# Designing a minibinder against pantoate–beta-alanine ligase

The target is pantoate–beta-alanine ligase (AMP-forming) from an unclassified Acidobacteriota, possibly just one domain of it: MVCPPVREADGLALSSRNVYLNAEERKAAIVLYRALEATRSELAAGVRDALQLQAVLQRTLGAERRARVDYAEVVDAESFEPVMRVSKPCYVLLAVFIGKTRLIDNLYIEPQSPGSEDLVFHF

The starting design is a helical minibinder of 67 residues: SSESRRERRRFLRRRRRRAKKYAGNSELRELFNSFVKKLKSAEDEDAEEVFLEYLIKFARFIRRLRQ

A model of the two together, with the target as the first chain:
């Protein structure tokens, strides 16, 4: 398990690269956290299909005109292969250009207990 | 913290041992070696980003192999 990132108050993951964001880019950068939260919200509502979750990621990221997706996937936490359905521990992994600055973020998801439909989210 | 560093070391050992599926792949070997070097030189507050970057690069490479 990877430790969740330290975040600013609006959810932006701390990174030395954040200093390269101008004021407009800094506002745009929260879209990474918004995409993770939108995915969590869908999972909390019972969505497990990876195509539906991928669509939520892409729609949320695409609503920010300054964002260009480099990588966005839901992957198994052991193999890192893309999942078809969320049922075992997995990561949402993001790499997104905001302007010229490449930012990364993640959400770790696991069942509350083996086989449970209840999930625990680690931002 | 010392606990976080221990967890990272255990993670590294698991990844090294689990590389058998991709044994002989020089790109993955170089990726892991580069990651280990970066992690050793990283301050504690930067280490999570170094881990996450490695995970993304690894996942991205695995996707290419499966295409």
């Amino acid at each position: 398990m990877v430790c969740p990132p330290v975040r600013e108050a609006d959810g932006l993951a701390l990174s030395s690269r954040n200093v390269y964001l101008n004021a407009e880019e800094r506002k745009a950068a929260i879209v990474l956290y918004r995409a993770l939260e939108a995915t969590r919200s869908e999972l909390a509502a019972g969505v497990r299909d990876a195509l539906q979750l991928q669509a939520v990621l892409q729609r949320t990221l695409g609503a920010e005109r300054r964002a260009r997706v480099d990588y966005a996937e839901v992957v198994d936490a052991e193999s890192f292969e893309p999942v078809m359905r969320v049922s075992k521990p997995c990561y949402v992994l993001l790499a997104v250009f905001i302007g010229k600055t490449r930012l990364i973020d993640n959400l770790y998801i696991e069942p509350q207990s083996p086989g449970s439909e209840d999930l625990v989210f680690h931002f | 913290s010392s606990e976080s560093r221990r967890e990272r070391r255990r993670f590294l050992r698991r990844r090294r041992r689990r590389a058998k599926k991709y044994a002989g792949n020089s790109e993955l070997r170089e990726l892991f070696n580069s990651f280990v070097k970066k992690l050793k030189s990283a301050e504690d507050e930067d280490a999570e980003e170094v881990f996450l970057e490695y995970l993304i690069k690894f996942a991205r490479f695995i996707r290419r192999l499966r295409q």

The site centers on target strands carrying Y71, Y91, L93 and I104, beside a loop that presents F80. Around them lie the target's acidic D70, E73, E78 and E81, its basic R17 and R102, and its N-terminal segment. Binder helix 3 lies across the strands, while helix 1 reaches the loop.

All structures here, and all verdicts on whether binding rises, falls or holds, are computed rather than measured. Each mutant is compared with the parent sequence, meaning the best design up to that point. Substitutions are always in the binder.

## 1. E48N

Engineered into the parent sequence, E48N is predicted to preserve binding. E48, in helix 3, rests against target C3, whereas the shorter, neutral asparagine only grazes the target's V2 to P5 stretch. Binder E7 and F11 pick up contacts with that same segment, perhaps offsetting the loss. The parent stays as it is.

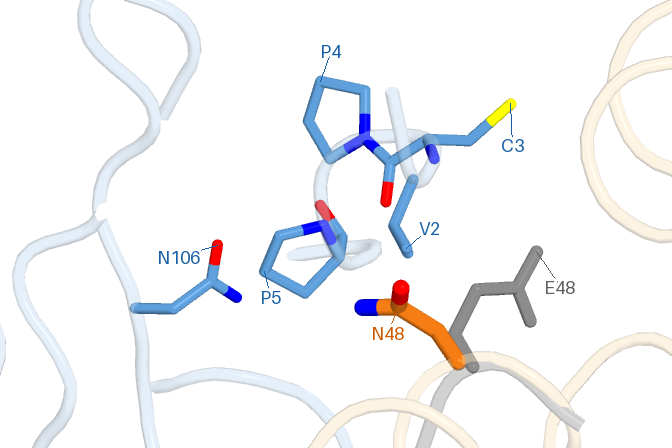
E48N beside target V2, C3, P4 and P5, with the old side chain gray, the new one orange and target residues blue. Dashes in these pictures mark polar contacts in a single prediction; only those that persist from model to model count as bonds in the text.

## 2. E53D

The E53D variant shows poorer predicted binding. Both acids, at this helix 3 position, form a salt bridge with target R102 and touch I104, so the contacts alone don't explain the drop. Aspartate's shorter reach and lower helix propensity are plausible causes.

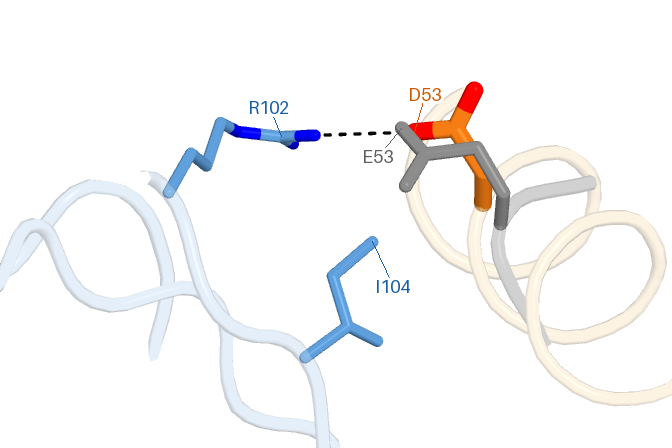
E53D with target R102 and I104.

## 3. F58Y, A59V, R60W

Judged against the parent, this mutant's predicted hold is looser, and its placement on the target is too uncertain to read new contacts from. In the parent, F58 and A59 lie against target F80, while R60 pairs with D70 and leans on Y71. Added bulk in helix 3 or the lost charge could be responsible.

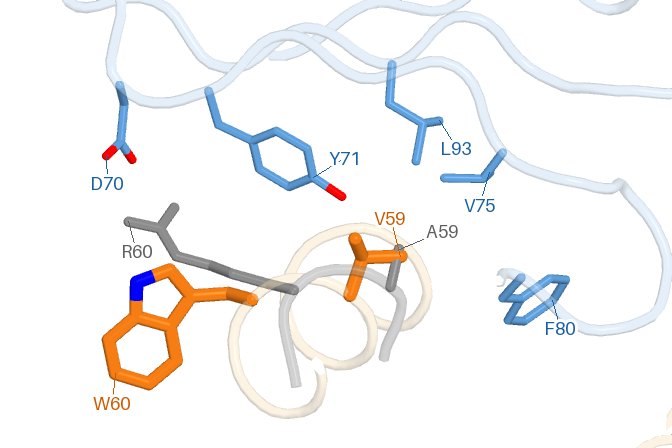
A59V and R60W near target D70, Y71 and F80.

## 4. E7L, L55I, I56M

Together, these substitutions tighten predicted binding. In helix 3, I55 keeps leucine's contacts with target F80 and Y91 and adds L93. M56 retains Y71, L93 and I104 on the target and extends to L94 and A95. L7, in helix 1, merely brushes target M1, and binder R14 gains a salt bridge with target E78.

Better filling of the hydrophobic patch is a reasonable reading, though no single substitution can take the credit. This mutant becomes the parent.

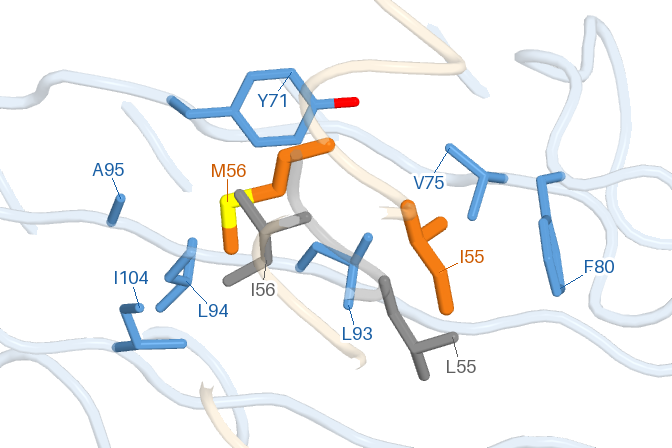
I56M and L55I among target Y71, F80, L93, L94 and A95.

## 5. I55V

The I55V variant shows essentially unchanged predicted binding. Valine, one methylene smaller, still meets target F80 and L93 but no longer reaches Y91. That contact seems dispensable here. The parent keeps I55.

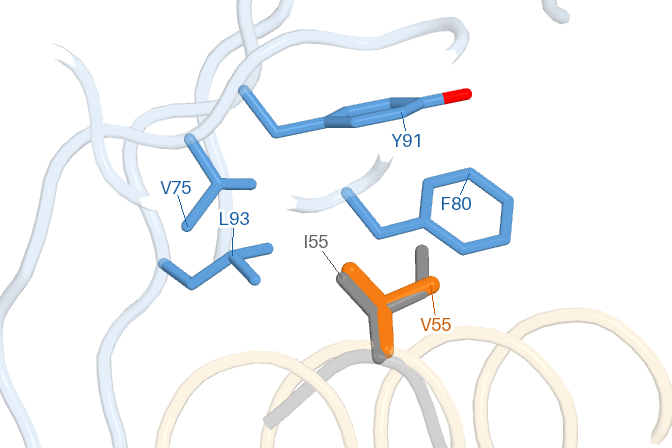
I55V with target F80, Y91 and L93.

## 6. R10E, R14L, R17E

This mutant's modelled grip is looser than the parent's. Binder R14 and R17 both lose salt bridges with target E78: L14 settles against S79 and F80 on the target, and E17 finds no lasting partner. E10 only skims the target, where R10 rested on M1. Removing so much positive charge from helix 1 probably suits the acidic loop poorly.

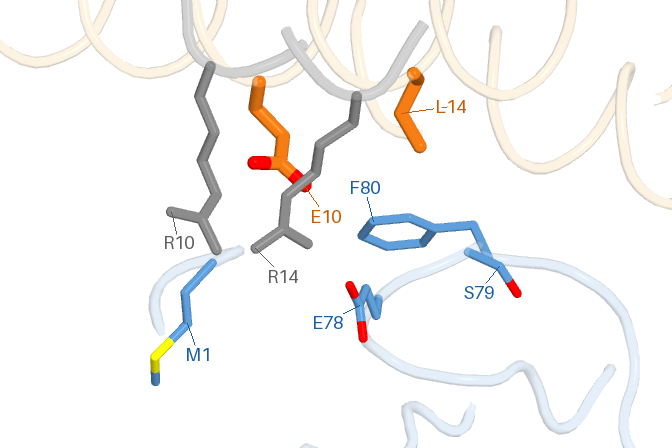
R14L and R10E near target M1, E78, S79 and F80, with the old binder laid onto the new pose.

## 7. K21E, I55R, R63Q

Introducing these substitutions loosens predicted binding. The binder moves, and the salt bridges from K21 to target E81 and from R63 to target E73 disappear. R55 hydrogen-bonds to the backbone of target E78 and still touches F80, but leaves Y91 and L93. Both the lost ion pairs and a charge at a hydrophobic position may contribute.

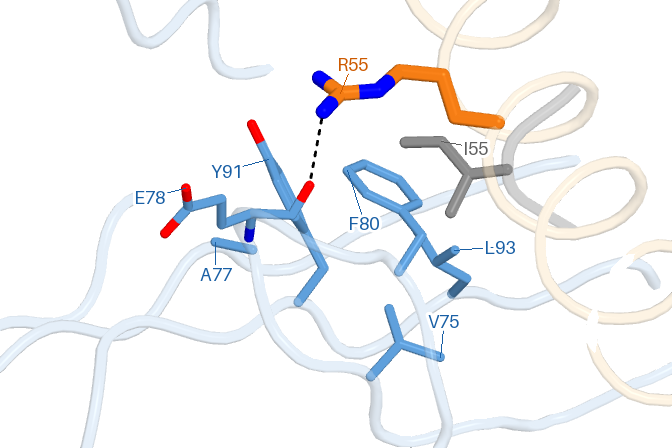
I55R with target E78, F80, Y91 and L93.

## 8. D46N, E49K, F58W

This variant is computed to bind more weakly. In helix 3, E49 hydrogen-bonds to target S15 and pairs with target R17; lysine does neither and simply lies against I104. N46 loses a faint contact with target S16. W58 stays on target F80 and adds a hydrogen bond to the S79 backbone, apparently too little to compensate.

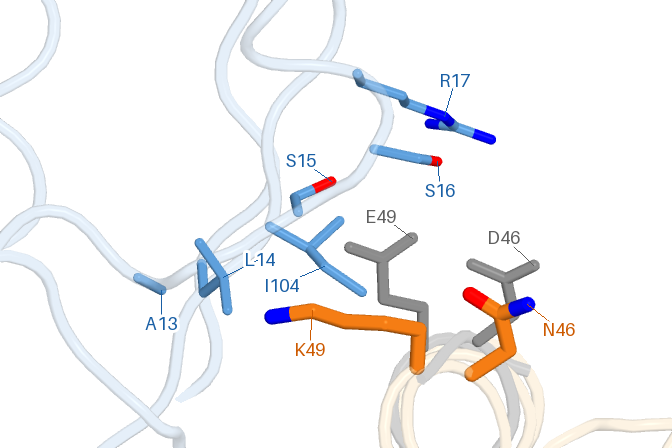
E49K and D46N near target S15, S16, R17 and I104.

## 9. E48N

Compared with the current parent, the E48N variant's predicted hold is firmer. Where E48 touched target V2, asparagine sits against C3 and hydrogen-bonds to its backbone, a job well suited to an amide. Binder R15 also gains hydrogen bonds to the target backbone at E78 and S79, along with contact with F80.

The same substitution made no real difference in mutant 1, so its value seems to depend on the background, which now includes L7, I55 and M56. N48 is carried forward into the new parent.

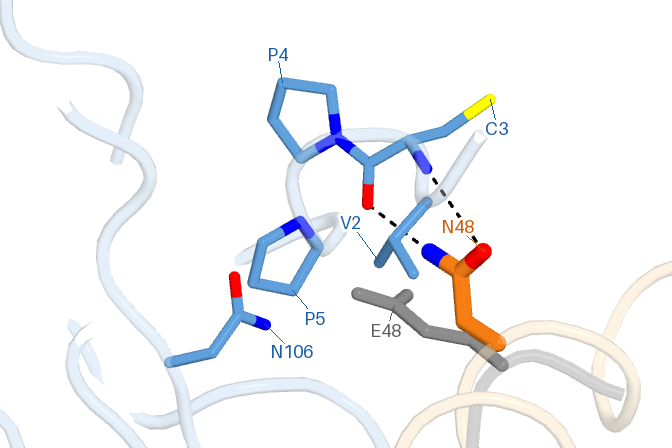
E48N beside target V2, C3 and P5.

## 10. R15K, E53W, R60Q

These substitutions sharply loosen predicted binding. K15 stays on target F80 but loses arginine's hydrogen bonds to the loop backbone. W53 gives up the salt bridge with target R102 and gains nothing stable. Q60 still touches target Y71 but no longer engages D70. Polar anchors vanish at separate parts of the site, which may explain the size of the drop.

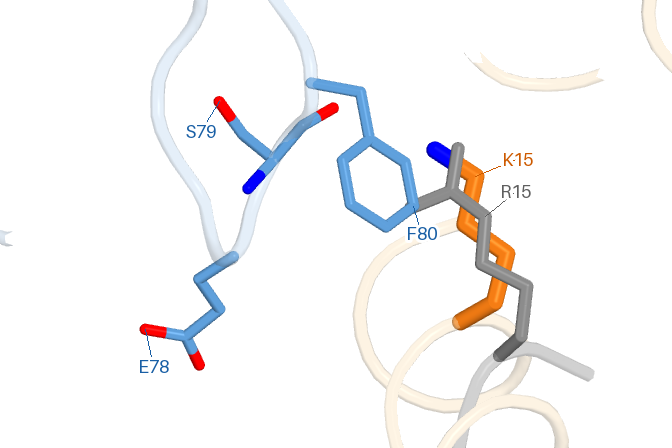
R15K with target E78, S79 and F80.

## 11. R14K, E49K, R60L

The variant shows poorer binding in the model. Although still positive, K14 fails to keep the salt bridge with target E78. L60 retains target Y71 but cannot pair with D70. K49 touches target I104 just as E49 does, though its charge may be unwelcome near target R17.

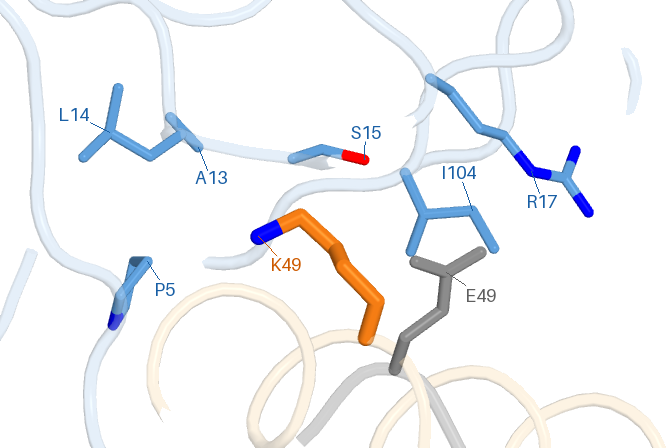
E49K near target S15, R17 and I104.

## 12. R14P, L52I, E53K

Against the parent, this mutant's predicted hold is far looser. The binder sits differently, and K53 trades the salt bridge with target R102 for a probably repulsive spot near target R17. P14 loses target E78 and may distort helix 1. I52, in helix 3, exchanges target V2 for L93 while keeping I104 and N106.

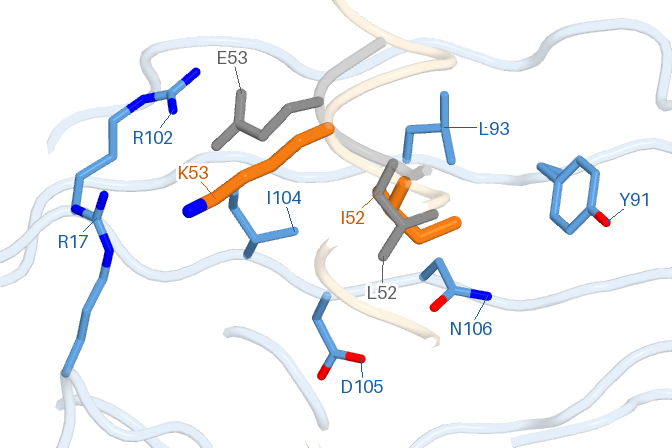
L52I and E53K among target R17, L93, R102 and I104.

## 13. R18E, I55L, F58L

Built into the parent, this set greatly weakens predicted binding, and no reliable arrangement of the complex emerges. Any explanation is therefore tentative. R18E puts an acid where arginine paired with target E78, while the other substitutions reshape side chains that lay against target F80.

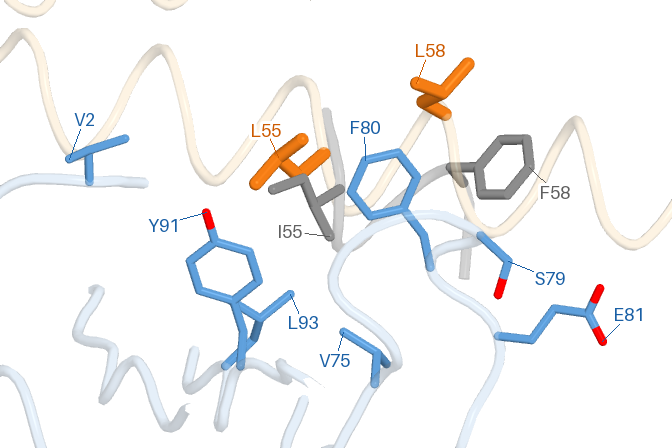
I55L and F58L near target F80, Y91 and L93.

## 14. R18Y, E49I, L52I

This variant shows much poorer predicted binding. Y18 lies along target E78 and S79 but cannot form arginine's salt bridge. I49 touches target S15 as well as I104, and I52 again swaps target V2 for L93. Binder K21 also loses its pairing with target E81. The added nonpolar contact seems a poor exchange for charge complementarity.

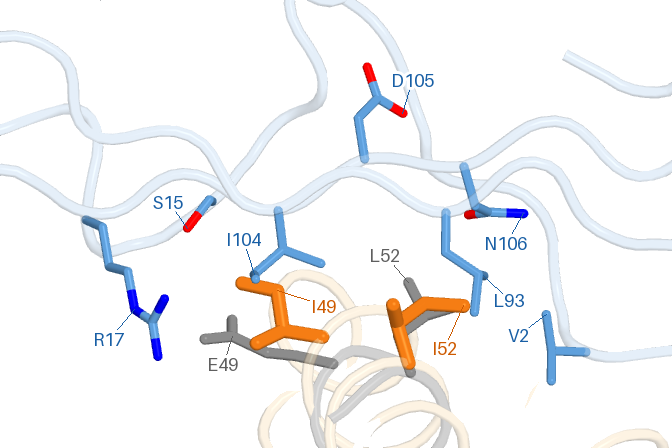
L52I and E49I with target V2, S15, L93 and I104.

## 15. R15K, E49G, R63K

The predicted grip of this mutant is looser than the parent's. K15 loses steady hold of the target's E78 to F80 loop, and G49 hardly reaches target I104. K63 keeps the salt bridge with target E73 but drops the contact with P82. Lysine preserves charge, but it lacks arginine's flat, multiple-donor tip, which may matter at position 15.

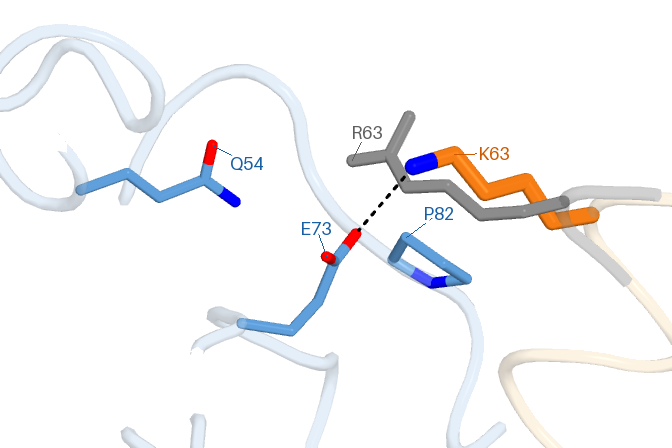
R63K with target E73 and P82.

## 16. R15H, R18K, I55L

Combining these substitutions loosens computed binding by a large margin. H15 touches target F80 without the backbone hydrogen bonds, and K18 touches target E78 without the salt bridge. L55 meets the same target residues as I55, so suspicion falls mainly on helix 1, although the effects aren't separated.

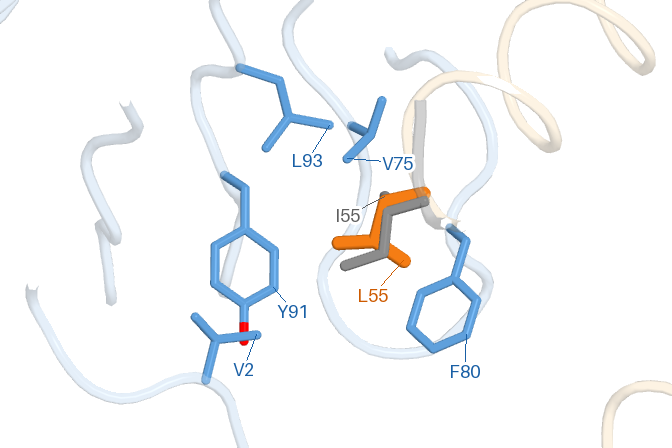
I55L with target F80, Y91 and L93.

## 17. F11K, N48F, L52Q

The variant is expected to bind less well. K11 loses target F80, and F48 exchanges the hydrogen bond to target C3 for contacts with P5, A13 and I104. Q52 hydrogen-bonds to target Y71, N106 and nearby backbone, but the binder repositions and R15 lets go of the loop. New hydrogen bonds need not pay off, since burying an amide also strips away its water.

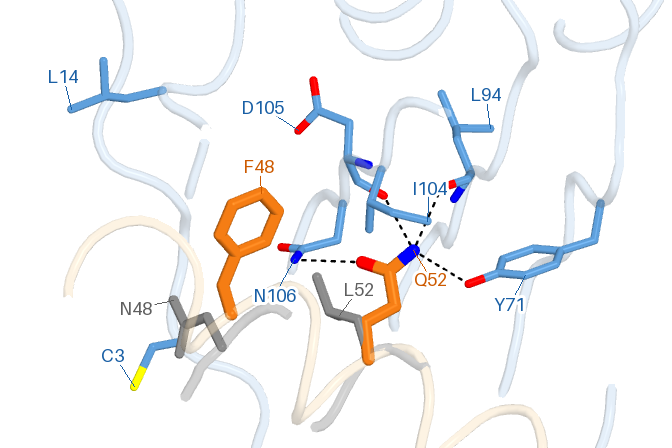
L52Q and N48F near target C3, Y71, I104 and N106.

## 18. R18P, L52I, R66E

Relative to the parent, the modelled hold is looser. E66, at the end of helix 3, turns a salt bridge with target E81 into an encounter between two acids. P18 loses target E78, and neighboring R15 also leaves the loop, perhaps because proline disturbs helix 1. I52 once more trades target V2 for L93.

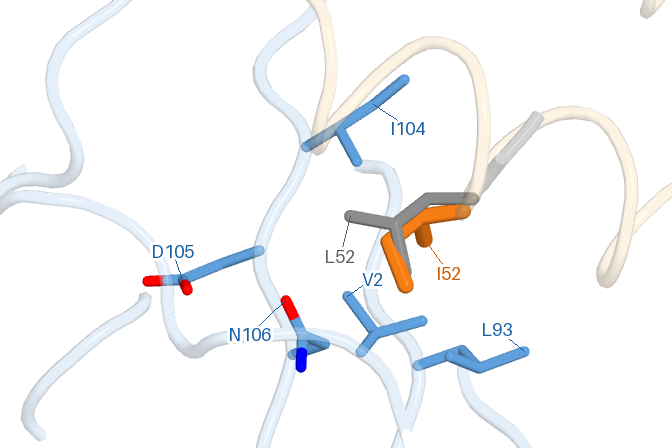
L52I among target V2, L93, I104 and N106.

## 19. A19L, L52G, A59S

Engineered into the parent, these substitutions tighten predicted binding. Alanine 59 touches target P82, whereas serine lies against F80 and hydrogen-bonds to its backbone. G52 gives up leucine's packing and only grazes target Y71, L93 and N106. Position 19, in helix 1, has no stable target contact before or after.

The serine bond may help, and glycine may let helix 3 settle closer, but neither is tested alone. All three substitutions are kept.

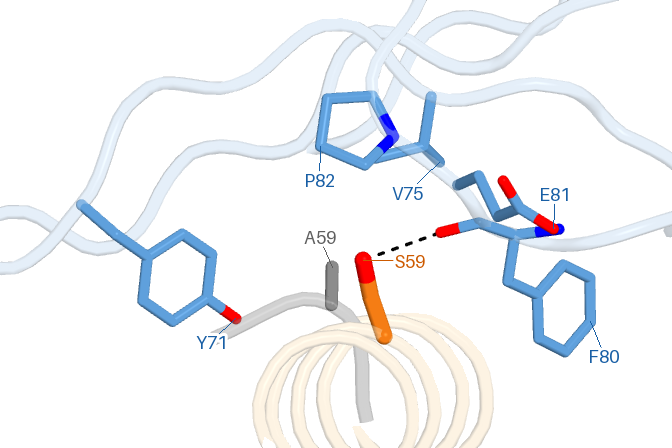
A59S with target F80, E81 and P82.

## What this target wants

Mutant 19 is the best design overall, with a confidently modelled interface and far better predicted binding than the start. It carries E7L, A19L, E48N, L52G, L55I, I56M and A59S: SSESRRLRRRFLRRRRRRLKKYAGNSELRELFNSFVKKLKSAEDEDANEVFGEYIMKFSRFIRRLRQ

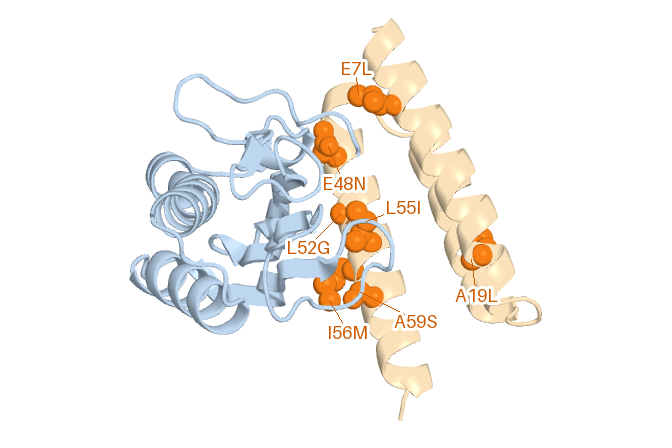
The final complex, with the target pale blue, the binder pale orange and side chains that differ from the start as orange spheres.

The predictions favor a hydrophobic center on helix 3, with I55 and M56 covering target Y71, Y91 and L93, and valine tolerated at 55. Binder F11, Y54, I55 and F58 gather around target F80. Small polar side chains suit positions where target backbone is exposed: N48 bonds to C3, and S59 to F80. Position 52 does not appear to need a large side chain.

Around that center, the predictions favor matched charges. Binder R14, R63 and R66 pair with target E78, E73 and E81, respectively, while R15 grips the loop backbone and R18 lies against it. Binder E49 and E53 pair with target R17 and R102, and at 53 even aspartate falls short of glutamate.

They argue against reversing these charges, putting proline in helix 1, placing a charge at 55, or assuming lysine can replace arginine. Every mutant that replaced R60 also fared worse, although it has no steady target contact in the final model. Most of these warnings come from combined substitutions, so they are less certain for any single position.